A minibinder against phage lambda head decoration protein D, swap by swap

The target was bacteriophage lambda head decoration protein D, in a version from Betaproteobacteria whose sequence may cover only one domain.

Target sequence: MTTALLNGRWAYRSFHHAPIVIVDGQVAGTPELAQPWSPPGVLDATTDAGGRVTGTLTFGPGIALKVDGHVRAASETAPASIELVGAGLGSVNRIKGYFVPGSDHVVGTILCVANDLLKLPNGTVGPFVLHPQKAA

Starting design, an 81-residue minibinder: SDYYFKVSITIIGEKAVFNLLFFNLKDEDEIEDVIDEVKEVFKGKGAFLDFTPGKYGSLQVVAIVPKEYKSALKEVREVFR

The predicted pose of the binder on its target:
Amino acid sequence: MTTALLNGRWAYRSFHHAPIVIVDGQVAGTPELAQPWSPPGVLDATTDAGGRVTGTLTFGPGIALKVDGHVRAASETAPASIELVGAGLGSVNRIKGYFVPGSDHVVGTILCVANDLLKLPNGTVGPFVLHPQKAA
Amino acid sequence: SDYYFKVSITIIGEKAVFNLLFFNLKDEDEIEDVIDEVKEVFKGKGAFLDFTPGKYGSLQVVAIVPKEYKSALKEVREVFR
């Protein structure tokens, strides 16, 4: 299996929802609403013959996550997919998405699984979209 | 308990992509009920569905359907309020 599905430069957009705090089955409060995580980002990625993805997701000068994970080929029941970990800036994020059939877009979910340095609650989740940047 | 829900829709080529986020789902039974209801909303629309549970009783849903079914947004808002 050879895949170039997640190679090169990709425009990345996402936002996240503030987590909801639950105490005794009641909403007790919400942390201060986070602004969108960052400006639109750029994923610069390489996918090897075995489907392993490595790369960098950059949101600005000095603001980047190192990306490592896998592309899975499409099957009879599922589109081709990605499952990545993005780590940096004191955070670890799970990125899981699917190539939209008939297009070059990937859509899915980013989930923050660790963020102790930024004092944000773990479990922040939101949608993302990736699409290829045009060749120069 | 009462859950909280948000939805967005993105048109990409000939597809409509729904992102549904649920919070404060109380247990696995309520998660399964929500999953079953999502499957019913998108039944017969040629949908690909993916469900990702998270923390705080959360559930993220990705649904990809042909774009002529973008009107399912109304059903989603009526069903899940």

The site on the target included strand residues H17, K96, Y98, V107 to T109 and V125 to P127, and loops bearing A18 to I22, T77 to P79 and V100 to H105. The binder faced it with four strands. All structures and binding outcomes here were computational predictions, and none was measured. Every swap was made in the binder, and each variant was ranked against the current lead, initially the starting design.

Trial 1, F48Q, ranked about level with the start. On the binder's third strand, F48 had rested against target A78, P79 and Y98, whereas glutamine only grazed that area. The binder repositioned, losing the salt bridge from its D50 to target K96, while its S8 and I64 reached target P127 and P79. Gains and losses may have cancelled, and the swap was not kept.

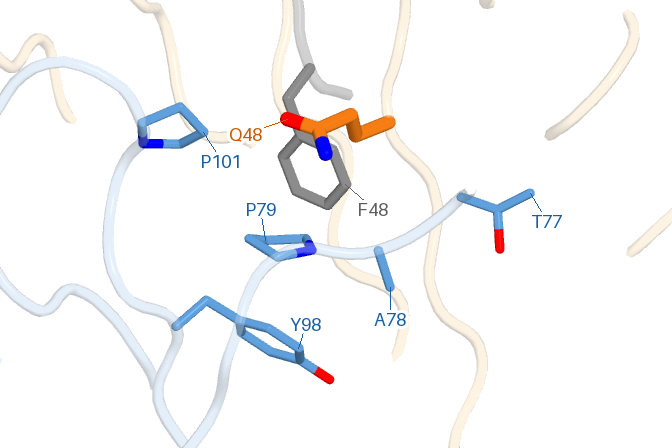
F48Q near target A78, P79 and Y98, with the old side chain gray, the new one orange and target residues blue. The close-ups each come from a single predicted structure, whose polar contacts are dashed; only those that persist from model to model count as bonds in the text.

Trial 2, L21F+V62L+L73I, ranked far higher. On the second strand, position 21 traded contact with target H17 for contact with V125. On the fourth, V62 had only skimmed target V107 to T109, but the longer leucine lay against Y98. Position 73, in a helix, had no lasting target contact in either form. Larger hydrophobic side chains plausibly filled the interface better, though no single swap could be credited. All three entered the current lead.

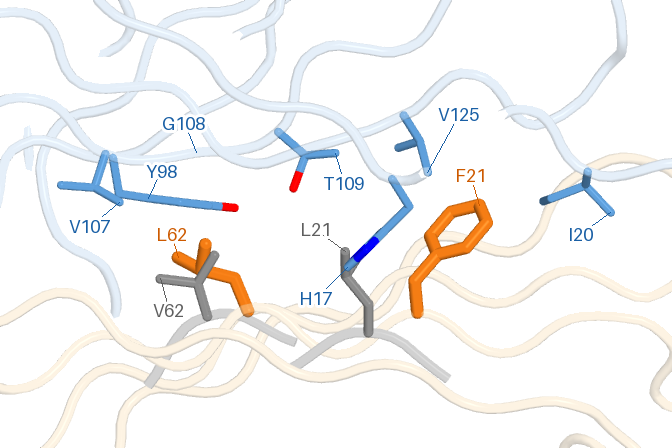
L21F and V62L with target H17, Y98, V107 to T109 and V125.

In trial 3, F23M+F48M+L62I ranked lower and was dropped. The second-strand F23 had touched target I20, V27 and V125, none of which methionine held. M48 kept target A78 and P79 but lost Y98, which I62 still reached, and the binder moved. Replacing two broad rings with flexible chains may have thinned the hydrophobic contact.

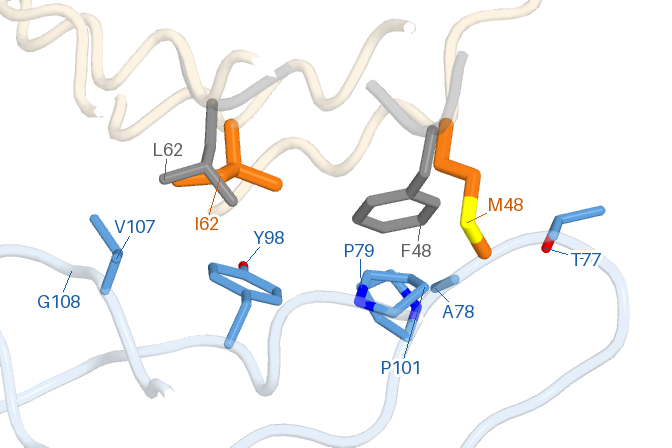
F48M and L62I near target A78, P79 and Y98.

K6H+I64N, trial 4, ranked far lower. On the binder's first strand K6 had leaned on target H17, and on the fourth I64 had brushed target P79, Y98 and P101. The variant had no reliably modelled placement, so its contacts could not be read. A polar asparagine might suit that largely hydrophobic patch poorly, but histidine could also have been responsible.

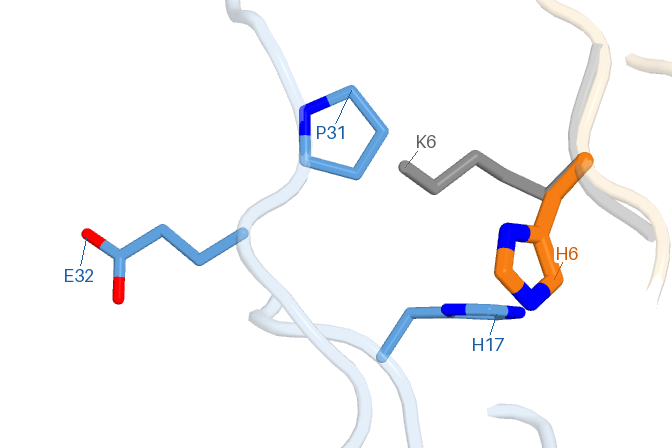
K6H near target H17, P31 and E32, with the variant overlaid on the earlier pose.

Trial 5 combined I12L+N19E+D50G and ranked far below the current lead. Binder I12 had nestled against target V100, H105 and V107, while N19 had hydrogen-bonded to target T109 and touched P127. Binder D50 had formed a salt bridge with target K96 and a hydrogen bond with Y98, neither possible for glycine. With three contact points altered and no dependable complex predicted, the cause stayed open.

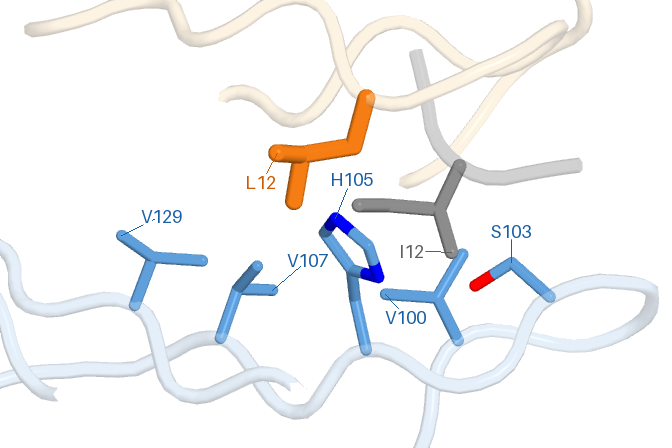
I12L among target V100, H105 and V107.

D50I alone, in trial 6, also ranked far lower, again without a trustworthy binding position. Aspartate had offered a negative charge to target K96 and a hydrogen-bond acceptor to the hydroxyl of Y98. Isoleucine could supply neither, suggesting that this spot needed polar pairing more than hydrophobic bulk. The same loss might have sufficed in the previous trial.

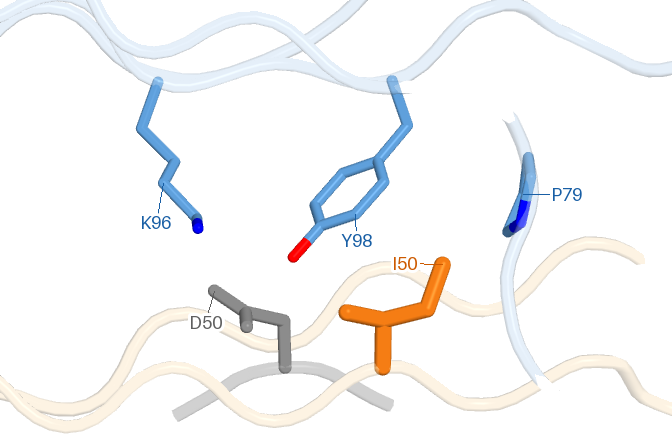
D50I beside target P79, K96 and Y98.

Trial 7, V17W+F48I+I64V, ranked far lower, and its docking was too uncertain to interpret. Binder V17, on the second strand, had sat against target V107, where tryptophan may have been too bulky. The other swaps both shrank side chains facing target P79 and Y98, so crowding and lost contact were both possible.

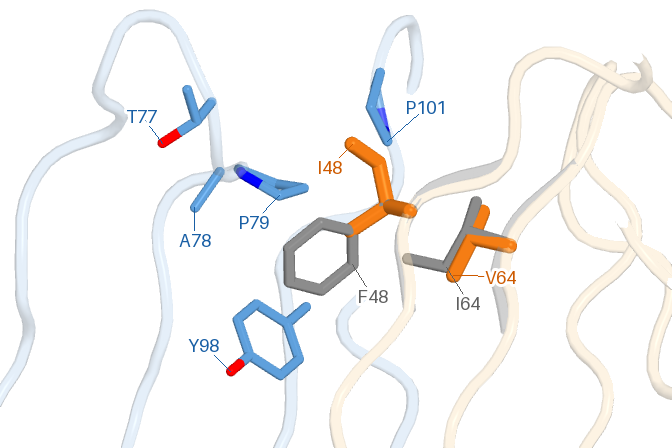
F48I and I64V near target P79, Y98 and P101, with the variant overlaid on the earlier pose.

With F48S, trial 8 ranked far lower. Serine made a hydrogen bond to the backbone of target T77 in place of the ring's contacts with A78, P79 and Y98. Binder I64 settled against the latter two, but binder D50 lost its hydrogen bond to Y98, and N19 left target P127. Since glutamine had been tolerated in the starting design, serine's shortness seemed a likelier problem than its polarity.

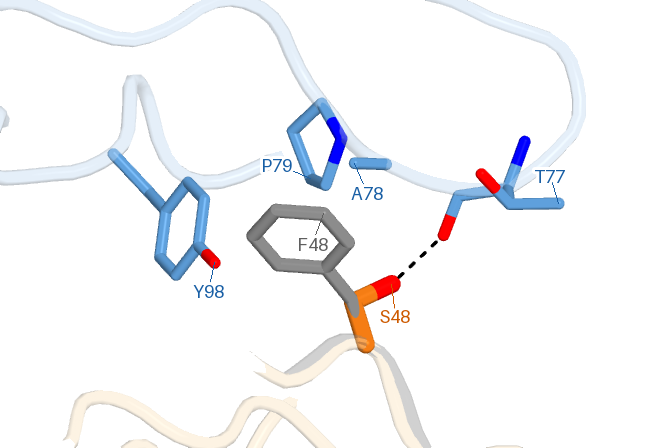
F48S with target T77 to P79 and Y98, with the old binder overlaid on the new pose.

Trial 9, P53E+Y56Q, ranked higher and became the current lead. Position 53, on the third strand, stayed essentially clear of the target. In a binder loop, Y56 had lain against target I22 and G25, while glutamine only brushed N122. As the binder resettled, its Q60 gained target T109 and its K6 lost target H17. These contacts did not clearly explain the gain. Removing proline, which lacks the backbone NH used in strand pairing, may have helped, but neither swap was tested alone.

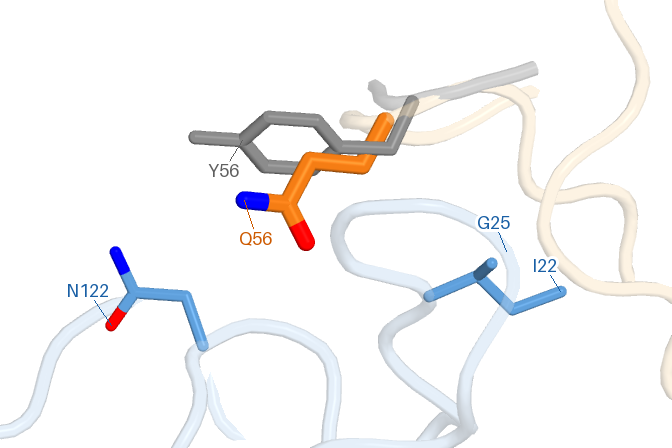
Y56Q near target I22, G25 and N122.

S8A+F21L+F23L ranked lower in trial 10. Binder F21 had by then spread across target T109 and V125 to P127, whereas leucine reached just H17 and V125. F23 had met target P19 and V125, but L23 found no consistent partner. First-strand position 8 exchanged a faint touch on target P127 for one on I20. The lost ring surface was a plausible cause, though the swaps were not separated.

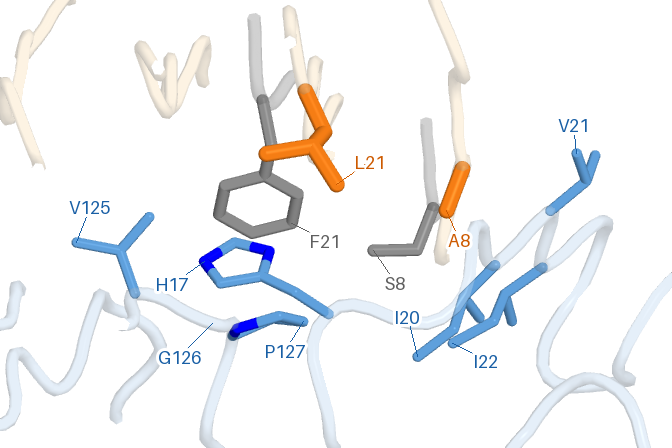
F21L and S8A with target H17, I20 and V125 to P127.

Trial 11, Y4N+I12E+I64G, ranked far lower, with no credible bound arrangement. First-strand Y4 had covered target I20, I12 had met target V100, H105 and V107, and I64 had lightly touched target P79, Y98 and P101. Each swap removed hydrophobic surface. A charge beside two valines or a flexible glycine within a strand could have added to the cost.

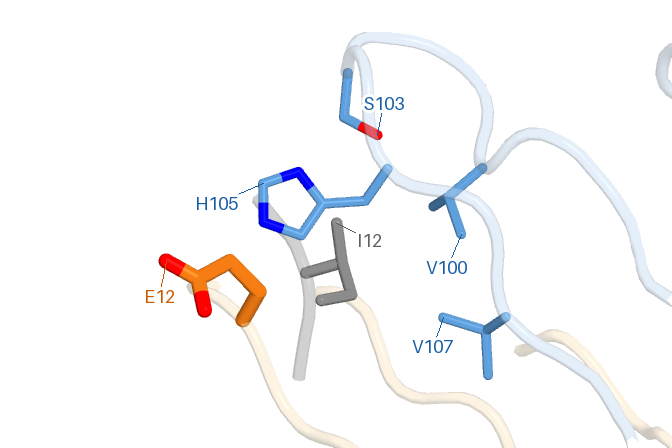
I12E near target V100, H105 and V107, with the variant overlaid on the earlier pose.

In trial 12, F21Y ranked higher and was carried forward as the current lead. Tyrosine preserved the ring's contacts with target T109 and V125 to P127, reached H17, and added hydrogen bonds to T109 and the backbone of G126. Elsewhere, binder I64 gained target P101, and Q60 left target T109. Only a hydroxyl had been added, so the likely explanation was that it found polar partners without sacrificing the ring's fit.

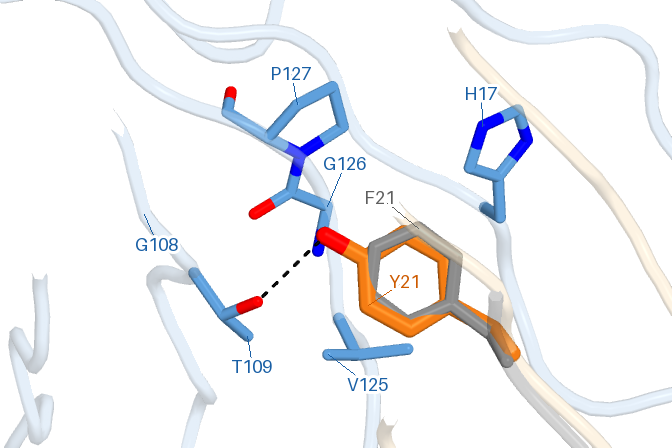
F21Y with target H17, T109 and V125 to P127.

Trial 13, F23Y+F48A, ranked far lower. Where F23 had contacted target P19 and V125, tyrosine merely skimmed P19. A48 retained target A78 and made a backbone hydrogen bond to Y98, but lost P79. The binder slid, and although its Q60 and I64 gained target T109 and Y98, its Y21 lost both hydrogen bonds. The small residue at 48 recalled F48S, but the tyrosine at 23 could have contributed too.

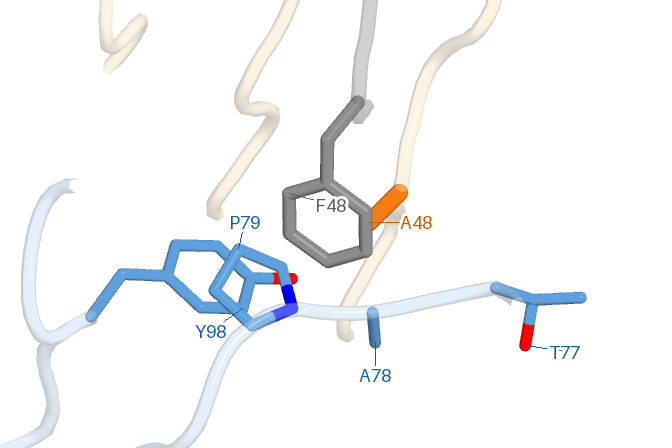
F48A near target A78, P79 and Y98.

K6R, in trial 14, left the ranking about unchanged and was not adopted. Lysine had been resting on target H17 again, while arginine made glancing contacts with H17, P19 and I20. Both are long and positively charged, which may explain why either served.

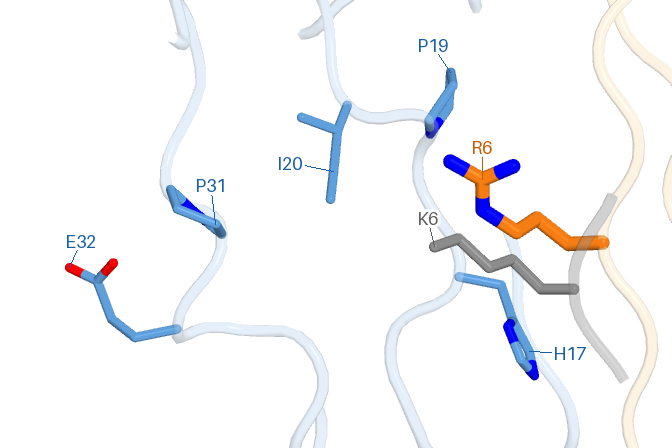
K6R near target H17, P19 and I20.

Y4L+F48H ranked far lower in trial 15. Leucine failed to keep Y4's contact with target I20. H48 still met target A78 and Y98, even hydrogen-bonding to the latter, but missed P79. In a changed orientation, binder T10 and I11 engaged target I22 and Q60 reached T109, while binder V17, Q60 and I64 lost target V100, V125 and P101, respectively. The new contacts apparently did not repay the lost hydrophobic ones, and either swap might have been at fault.

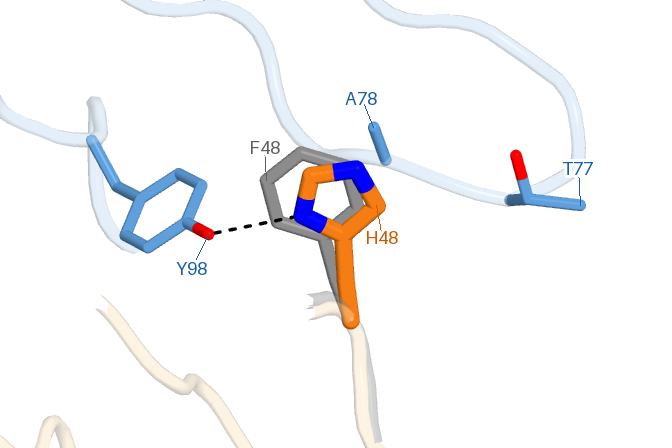
F48H with target T77, A78 and Y98, with the old binder overlaid on the new pose.

Trial 16 tested I12M, which ranked far lower. Methionine kept isoleucine's contacts with target V100 and H105 and extended to D24, V107 and V129, yet binder Y21 lost its hydrogen bond to the backbone of target G126. The longer chain may have disturbed the fit across the interface, though the contacts hardly accounted for so large a fall.

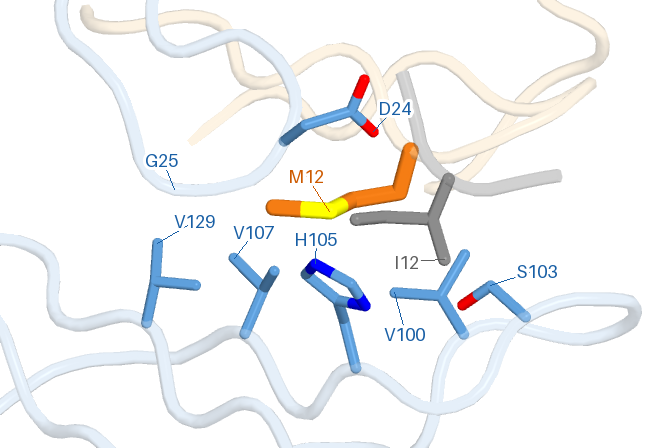
I12M among target D24, V100, H105, V107 and V129.

Trial 17, V17L, ranked lower. Valine had touched target V100 and V107, but leucine kept only V107. The binder shifted, bringing its Y4 to target P31 and its T52 to target T109 and V125, while Y21 lost those same two residues and its hydrogen bond to T109. One extra carbon and a different branch point seemed enough to displace the binder.

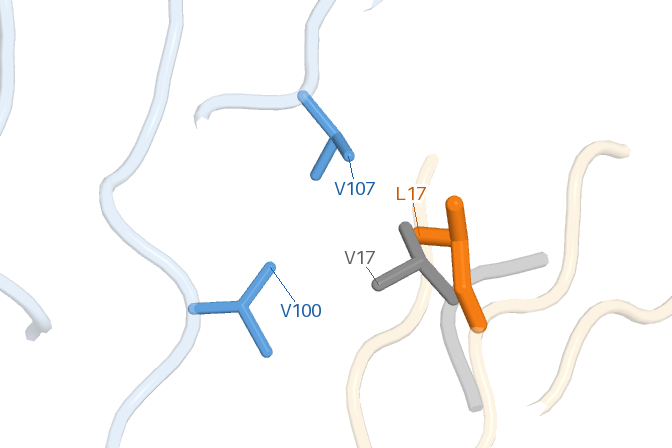
V17L beside target V100 and V107.

The best design overall came from trial 12 and carried L21Y+P53E+Y56Q+V62L+L73I. It ranked far higher than the start, and its interface was predicted with confidence.

Final sequence: SDYYFKVSITIIGEKAVFNLYFFNLKDEDEIEDVIDEVKEVFKGKGAFLDFTEGKQGSLQVLAIVPKEYKSAIKEVREVFR

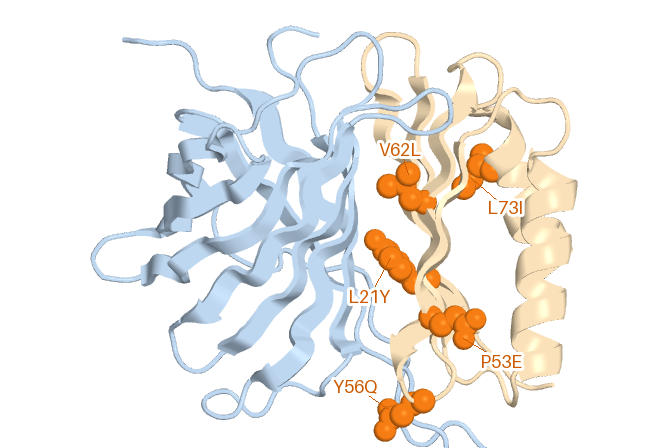
The final complex, with the target pale blue, the binder pale orange and side chains that differ from the start as orange spheres.

For this target, the predictions favored a broad hydrophobic strand face with a few well-placed polar groups. The clearest preferences were aspartate at binder position 50, pairing with target K96 and Y98, and tyrosine at 21, covering target V125 to P127 while hydrogen-bonding to T109 and the G126 backbone. Near target V100, H105 and V107, they favored compact, beta-branched side chains, isoleucine at 12 and valine at 17. Position 48 appeared to need reach toward target A78, P79 and Y98, with phenylalanine retained and glutamine tolerated early on, and position 6 accepted lysine or arginine. Binder Y4, F23, L62 and I64 completed the hydrophobic face, though their support came only from combined swaps. The predictions argued against removing the acid at 50, putting a very small residue at 48, or lengthening 12 or 17, even when the swap created new contacts.